The binder covered a surface made mostly of strands and loops on the replication factor A C-terminal domain-containing protein from Saponaria officinalis.

Target sequence: METEMYAIIAIDSNKEMTYIVCSVCEKPLHNPLSLCPSCRRNAVSATSFASKRLFRFLISVASDTRVFTVICFDRAAKLLFGCSADEFFNFSQIHPFAAENAGKMLEGEMCRMTLSKPKNGNAQHLRVASVVPFSSGFRPVIQSLKQLYRVSDTS

Starting binder, a 63-residue minibinder: MSRKERRRKAMRSLRRFLELVVKNYEGATKALIRKIAYNFAEAVGVIPPKDLEKIISDVQALM

The binder's first helix lay across the target's I9 and its A62 to V67 segment, while the second ran along target residues M105 to M110 and reached F134. Each variant carried substitutions in the incumbent, the best binder so far. All structures and binding effects were computed, not measured.

## Variant 1: Y25->W

The binder's Y25, in the loop between the helices, rested on target I9 and A10. Against the incumbent, Y25->W was predicted to bind more strongly. Tryptophan kept both contacts and added target S60, suggesting that its larger ring covered more of this patch. W25 was carried forward.

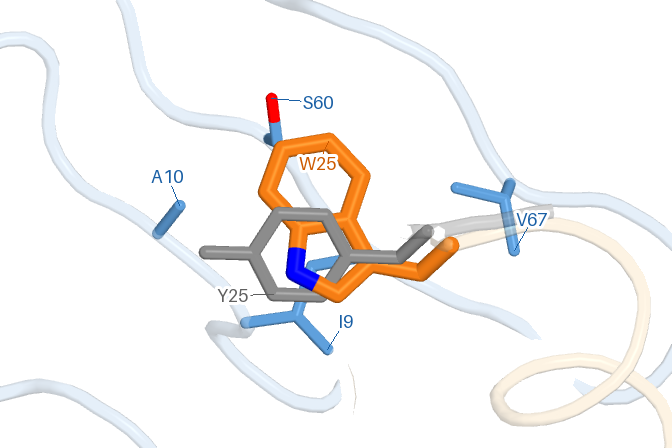
Y25->W beside target I9, A10, S60 and V67, with the old side chain gray, the new one orange and target residues blue. Each close-up shows one of several predicted models, with close polar atoms joined by dashes; only those that persist from model to model count as bonds in the text.

## Variant 2: L20->R

L20, in the first helix, lay against target D64 and T65. With the incumbent as reference, L20->R came out far worse in the prediction. No reliable pose emerged. Despite the nearby acid, the site may have needed leucine's compact nonpolar shape more than a positive charge.

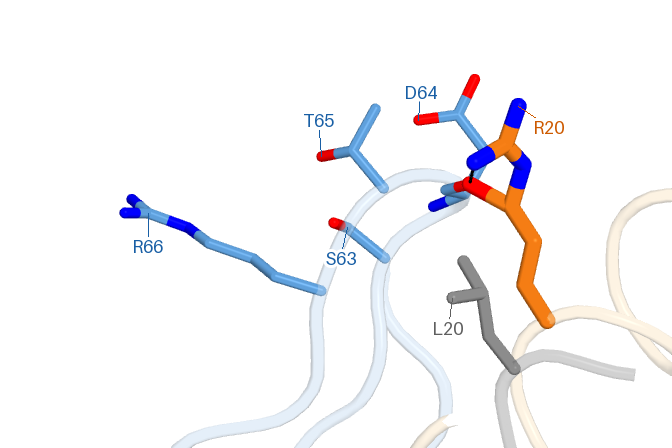
L20->R near target S63, D64, T65 and R66.

## Variant 3: L32->K

L32, in the second helix, touched target E107. Compared with the incumbent, L32->K was predicted to reduce affinity greatly. Lysine formed a salt bridge with E107, and binder K35 gained one with target E109, but W25 shifted off target A10 and S60. Exposed charge pairs apparently could not repay the disturbed packing.

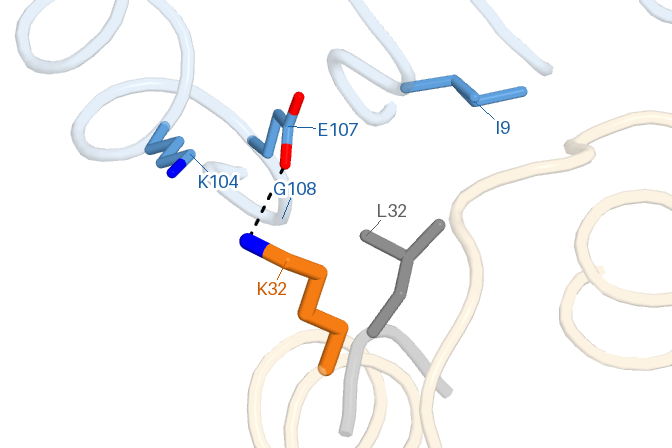
L32->K near target I9, K104, E107 and G108.

## Variant 4: L20->H, L32->K, N39->Y

Binder L20 met target D64 and T65, and L32 met E107. N39, in the second helix, hydrogen-bonded to the target's G108 backbone and touched M110. Checked in silico, the three substitutions looked like a major downgrade. The binder could not be placed confidently. L32->K had been harmful alone, but the others' share was unknown.

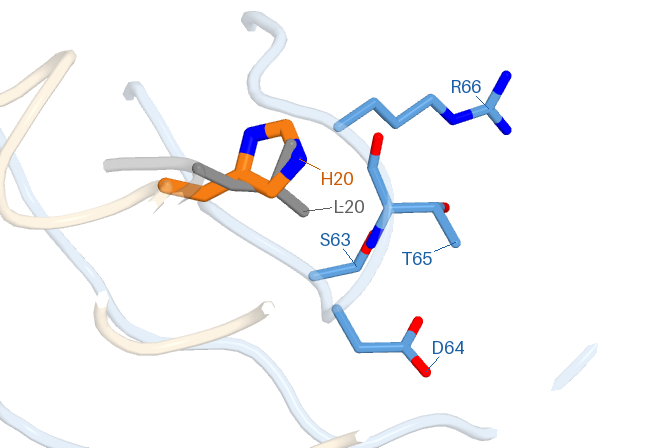
L20->H near target S63, D64, T65 and R66.

## Variant 5: F17->L, V21->W, N39->Y

In the first helix, F17 nestled among target Y6, A7, A62, S63, D64 and M110, and V21 touched I9. Binder N39 bonded to the G108 backbone. Predicted binding was far weaker than the incumbent's, with no dependable pose. Two larger side chains may have crowded the interface, though no single substitution could be blamed.

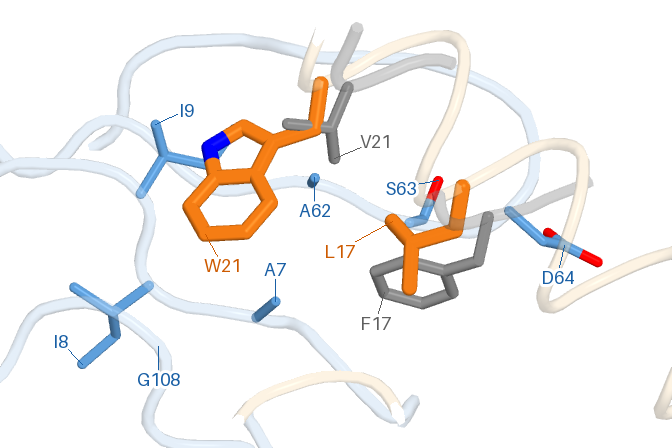
F17->L and V21->W near target A7, I8, I9, A62, S63, D64 and G108.

## Variant 6: F40->T

F40, in the second helix, sat against target M5 and M110. Relative to the incumbent, F40->T fared far worse in the model and gave no trustworthy pose. Methionines pack well against aromatic rings, and small, polar threonine probably left that space unfilled.

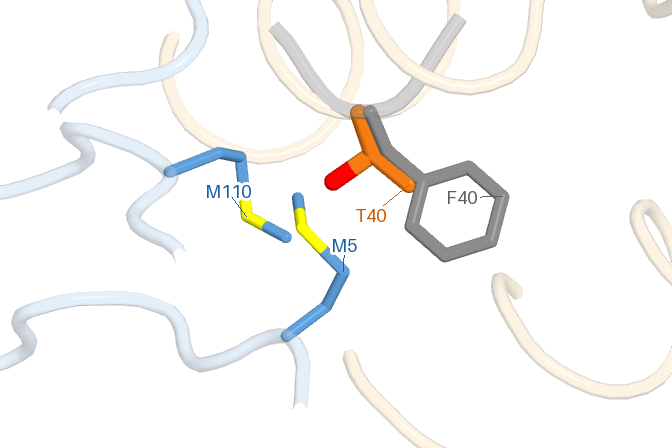
F40->T near target M5 and M110.

## Variant 7: L32->M

Binder L32 leaned on target E107. L32->M was predicted to cut affinity sharply from the incumbent's level. The complex had no convincing arrangement, so contacts could not explain why such a conservative substitution cost so much.

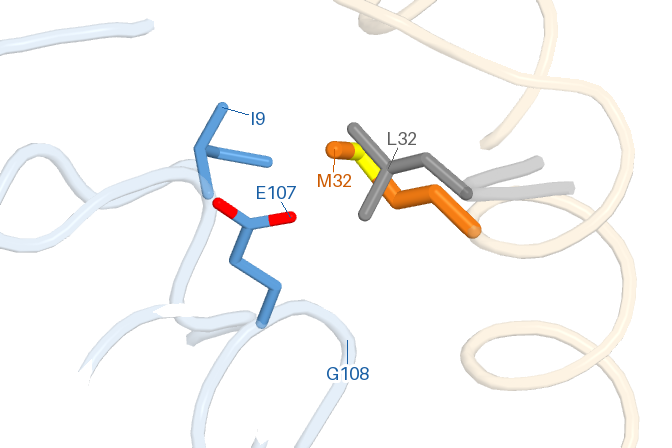
L32->M near target I9, E107 and G108.

## Variant 8: F17->Y, K35->R, Y38->R

Binder F17 occupied the site around target A62 and M110. In the second helix, K35 hydrogen-bonded to the backbone of target M105 and E107, while Y38 made no lasting target contact. In silico, the combination looked like a major upgrade.

Y17 gained a hydrogen bond to the target's M5 backbone. R35 kept lysine's bonds, added one to the K104 backbone and formed a salt bridge with E109, plausibly because arginine donates hydrogen bonds in several directions. R38 still had no stable contact. Elsewhere, binder L32 reached target I9, and binder E42 lost its bonds to target S136. The gain could not be assigned to one substitution, and all three were carried forward.

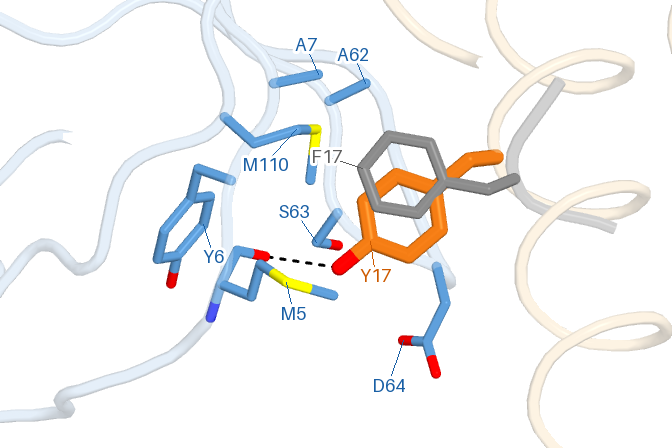
F17->Y among target M5, Y6, A7, A62, S63, D64 and M110.

## Variant 9: S13->Y, R16->V, L20->A

These first-helix residues all faced target D64: S13 grazed it, R16 hydrogen-bonded to its backbone, and L20 covered it and T65. Against the incumbent, the variant was predicted to be far weaker. No credible pose remained. Losing a hydrogen-bond donor and shortening the leucine may together have loosened the hold on this loop.

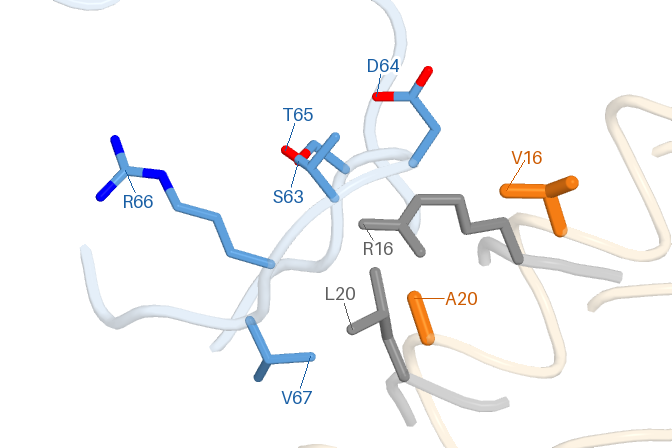
L20->A and R16->V near target S63, D64, T65, R66 and V67.

## Variant 10: Y17->R

Binder Y17 bonded to the target's M5 backbone and touched M5, A62, S63, D64 and M110. With the incumbent as reference, Y17->R came out better in the calculation. Arginine hydrogen-bonded to the backbone of both M5 and A62 while lying along A62 to D64, and binder S13 gained a bond to D64. A long, flexible side chain may have fitted better than a ring. R17 was carried forward.

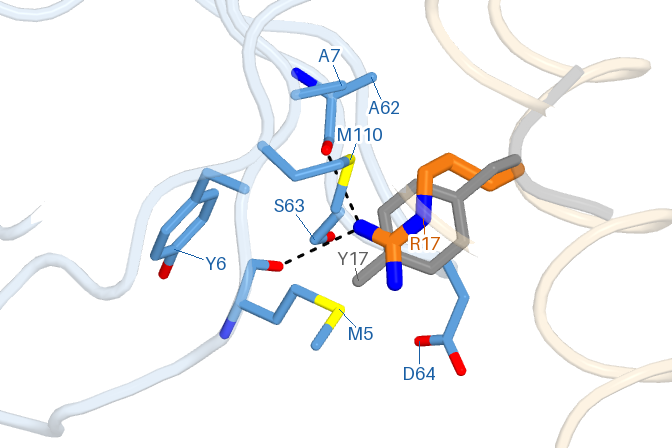
Y17->R among target M5, Y6, A7, A62, S63, D64 and M110.

## Variant 11: R17->M

Binder R17 bonded to the target backbone at M5 and A62. Compared with the incumbent, R17->M was predicted to roughly preserve affinity. Methionine lost both bonds but still lay along A62 to D64 and also touched M110. Length and flexibility therefore seemed more important than charge. R17 stayed.

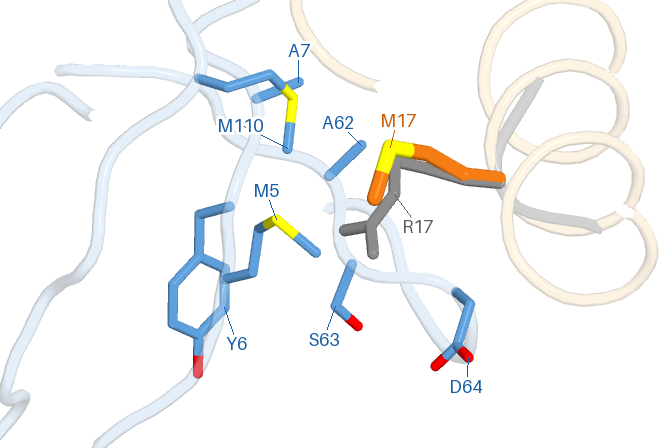
R17->M among target M5, Y6, A7, A62, S63, D64 and M110.

## Variant 12: I36->F

I36, in the second helix, fitted against target A7 and G108. Checked in silico, I36->F looked like a downgrade. The ring traded G108 for M110. Although binder E42 gained a bond to target S135, R17 lost its contacts with target A62 and S63, suggesting that the extra bulk displaced a neighbor.

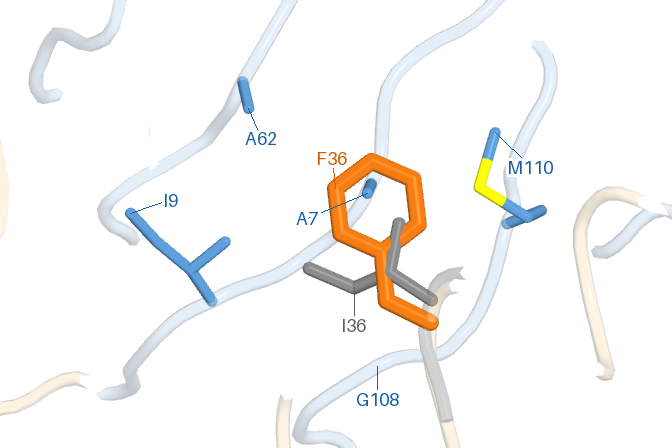
I36->F near target A7, I9, A62, G108 and M110.

## Variant 13: N24->V, I36->D, E42->M

N24, in the first helix, touched target V67, and I36 met A7 and G108. E42, in the second helix, touched target S135 and hydrogen-bonded to S136. Predicted binding was far weaker than the incumbent's, and the pose was unresolved. Burying aspartate at a nonpolar contact was a plausible cause, but it was not tested alone.

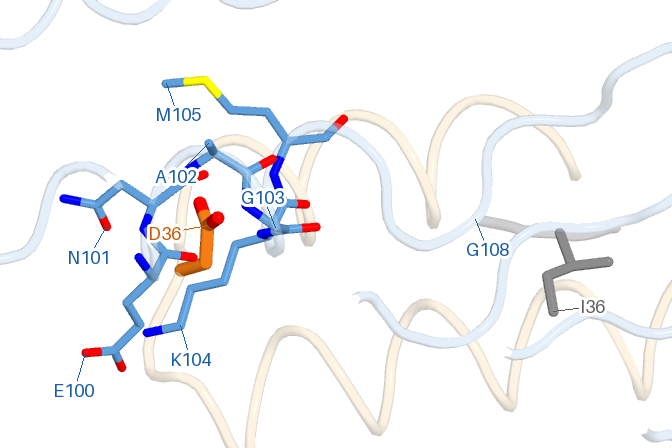
I36->D, with the variant laid onto the earlier design's pose, near target E100 to M105 and G108.

## Variant 14: N39->S

Binder N39 bonded to the target's G108 backbone and touched M110. Relative to the incumbent, N39->S was about equivalent in the model. Serine touched E109 and M110 and bonded to the M110 backbone instead, so one backbone bond apparently replaced another. N39 was retained.

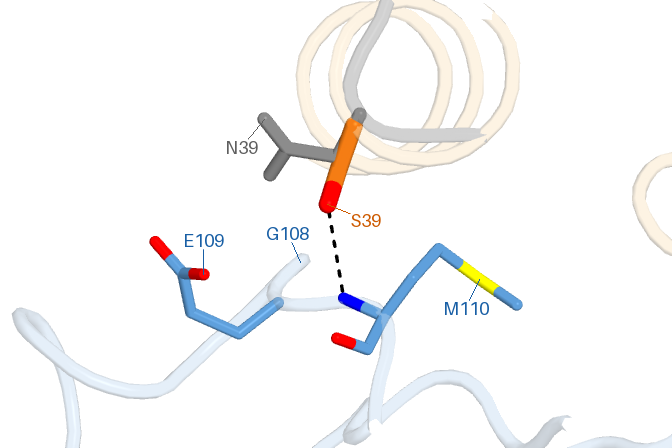
N39->S near target G108, E109 and M110.

## Variant 15: F40->W

Binder F40 spanned target M5 and M110. F40->W was predicted to lower affinity greatly compared with the incumbent. Tryptophan kept M110 but lost M5. Since threonine had also fared badly, the site appeared to favor phenylalanine's particular size and shape.

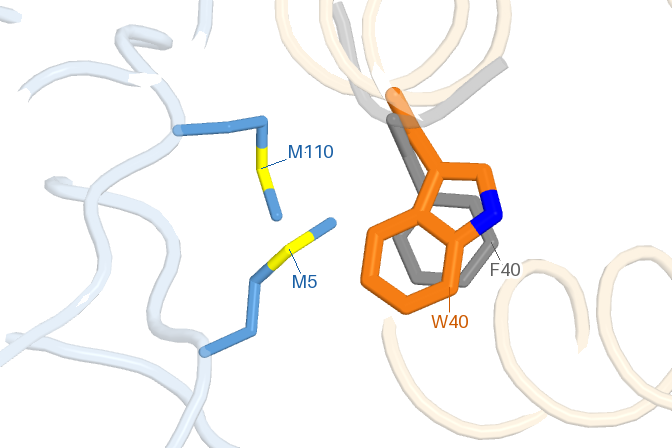
F40->W near target M5 and M110.

## Variant 16: N39->L

Binder N39 again began with its bond to the target's G108 backbone. In silico, N39->L looked like a severe downgrade. Leucine touched G108 and E109, but its side chain could not hydrogen-bond, and binder R35 lost its bond to target K104. Given serine's result, this stretch of backbone probably needed a small polar partner.

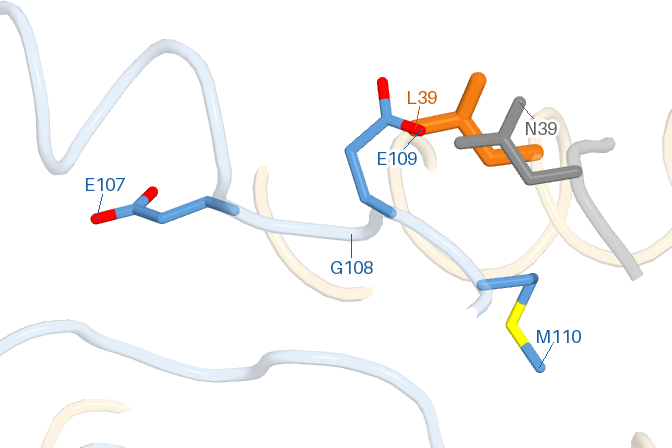
N39->L near target E107, G108, E109 and M110.

## Variant 17: N24->L

Binder N24 rested on target V67. Against the incumbent, N24->L was predicted to bind about equally well. Leucine made the same contact, suggesting that polarity mattered little here. N24 was kept.

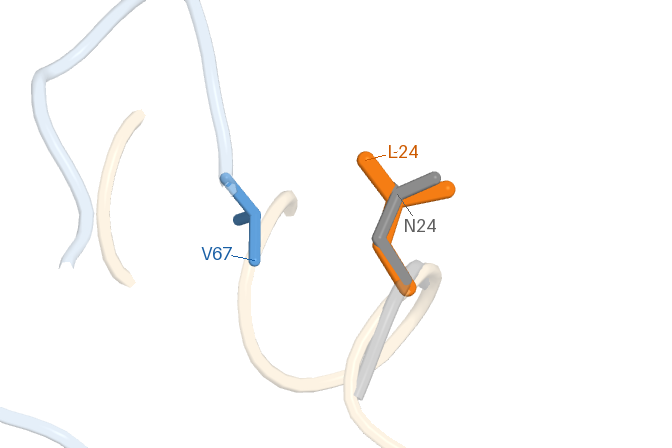
N24->L beside target V67.

## Variant 18: L32->M

Binder L32 now touched both target I9 and E107. With this incumbent as reference, L32->M came out worse in the prediction. Methionine kept I9 but lost E107. The penalty was milder than in variant 7, but both results suggested that branched leucine fitted better.

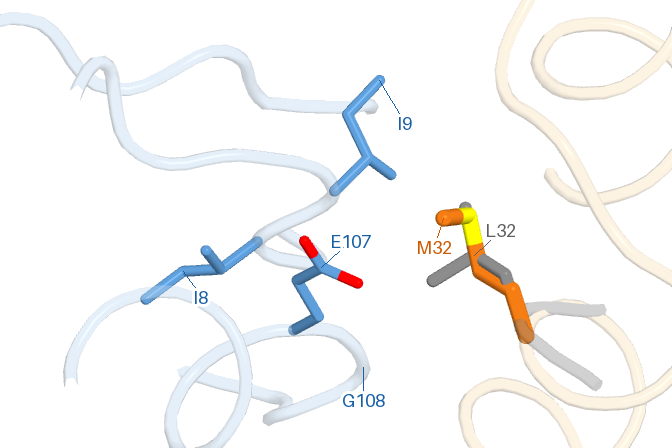
L32->M near target I8, I9, E107 and G108.

## What the predictions favored

The best design was variant 10, which differed from the start by F17->R, Y25->W, K35->R and Y38->R. It had a confidently modelled interface and was predicted to bind far better than the starting binder.

Final sequence: MSRKERRRKAMRSLRRRLELVVKNWEGATKALIRRIARNFAEAVGVIPPKDLEKIISDVQALM

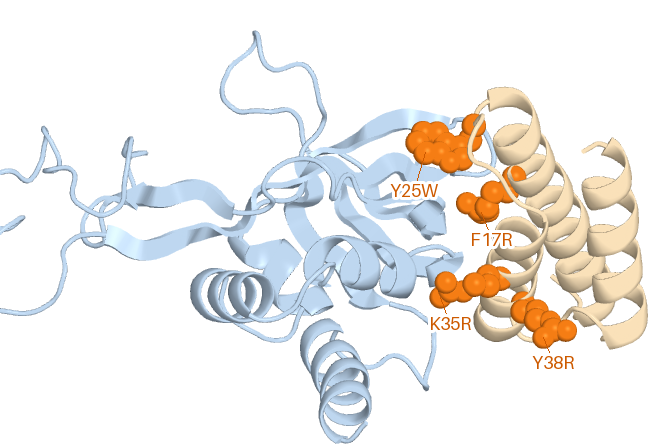
The whole final complex, with the target pale blue, the binder pale orange and side chains that differ from the start as orange spheres.

The predictions favored a closely fitted nonpolar set of binder residues: L20 on target D64 and T65, W25 over I9, A10 and S60, L32 between I9 and E107, I36 on A7 and G108, and F40 across M5 and M110.

Around these, they favored side chains that reached the target's backbone. Binder position 39 suited a small polar residue, asparagine or serine. Arginine at 35 bonded to target K104 and E107, although its benefit, like that of R38, was never isolated. Position 17 suited a long, flexible arginine or methionine, and position 24 accepted asparagine or leucine.

The predictions argued against placing positive charges at 20 or 32 simply because target acids lay nearby. They also disfavored methionine at 32, a ring at 36, leucine at 39, and either shrinking or enlarging F40.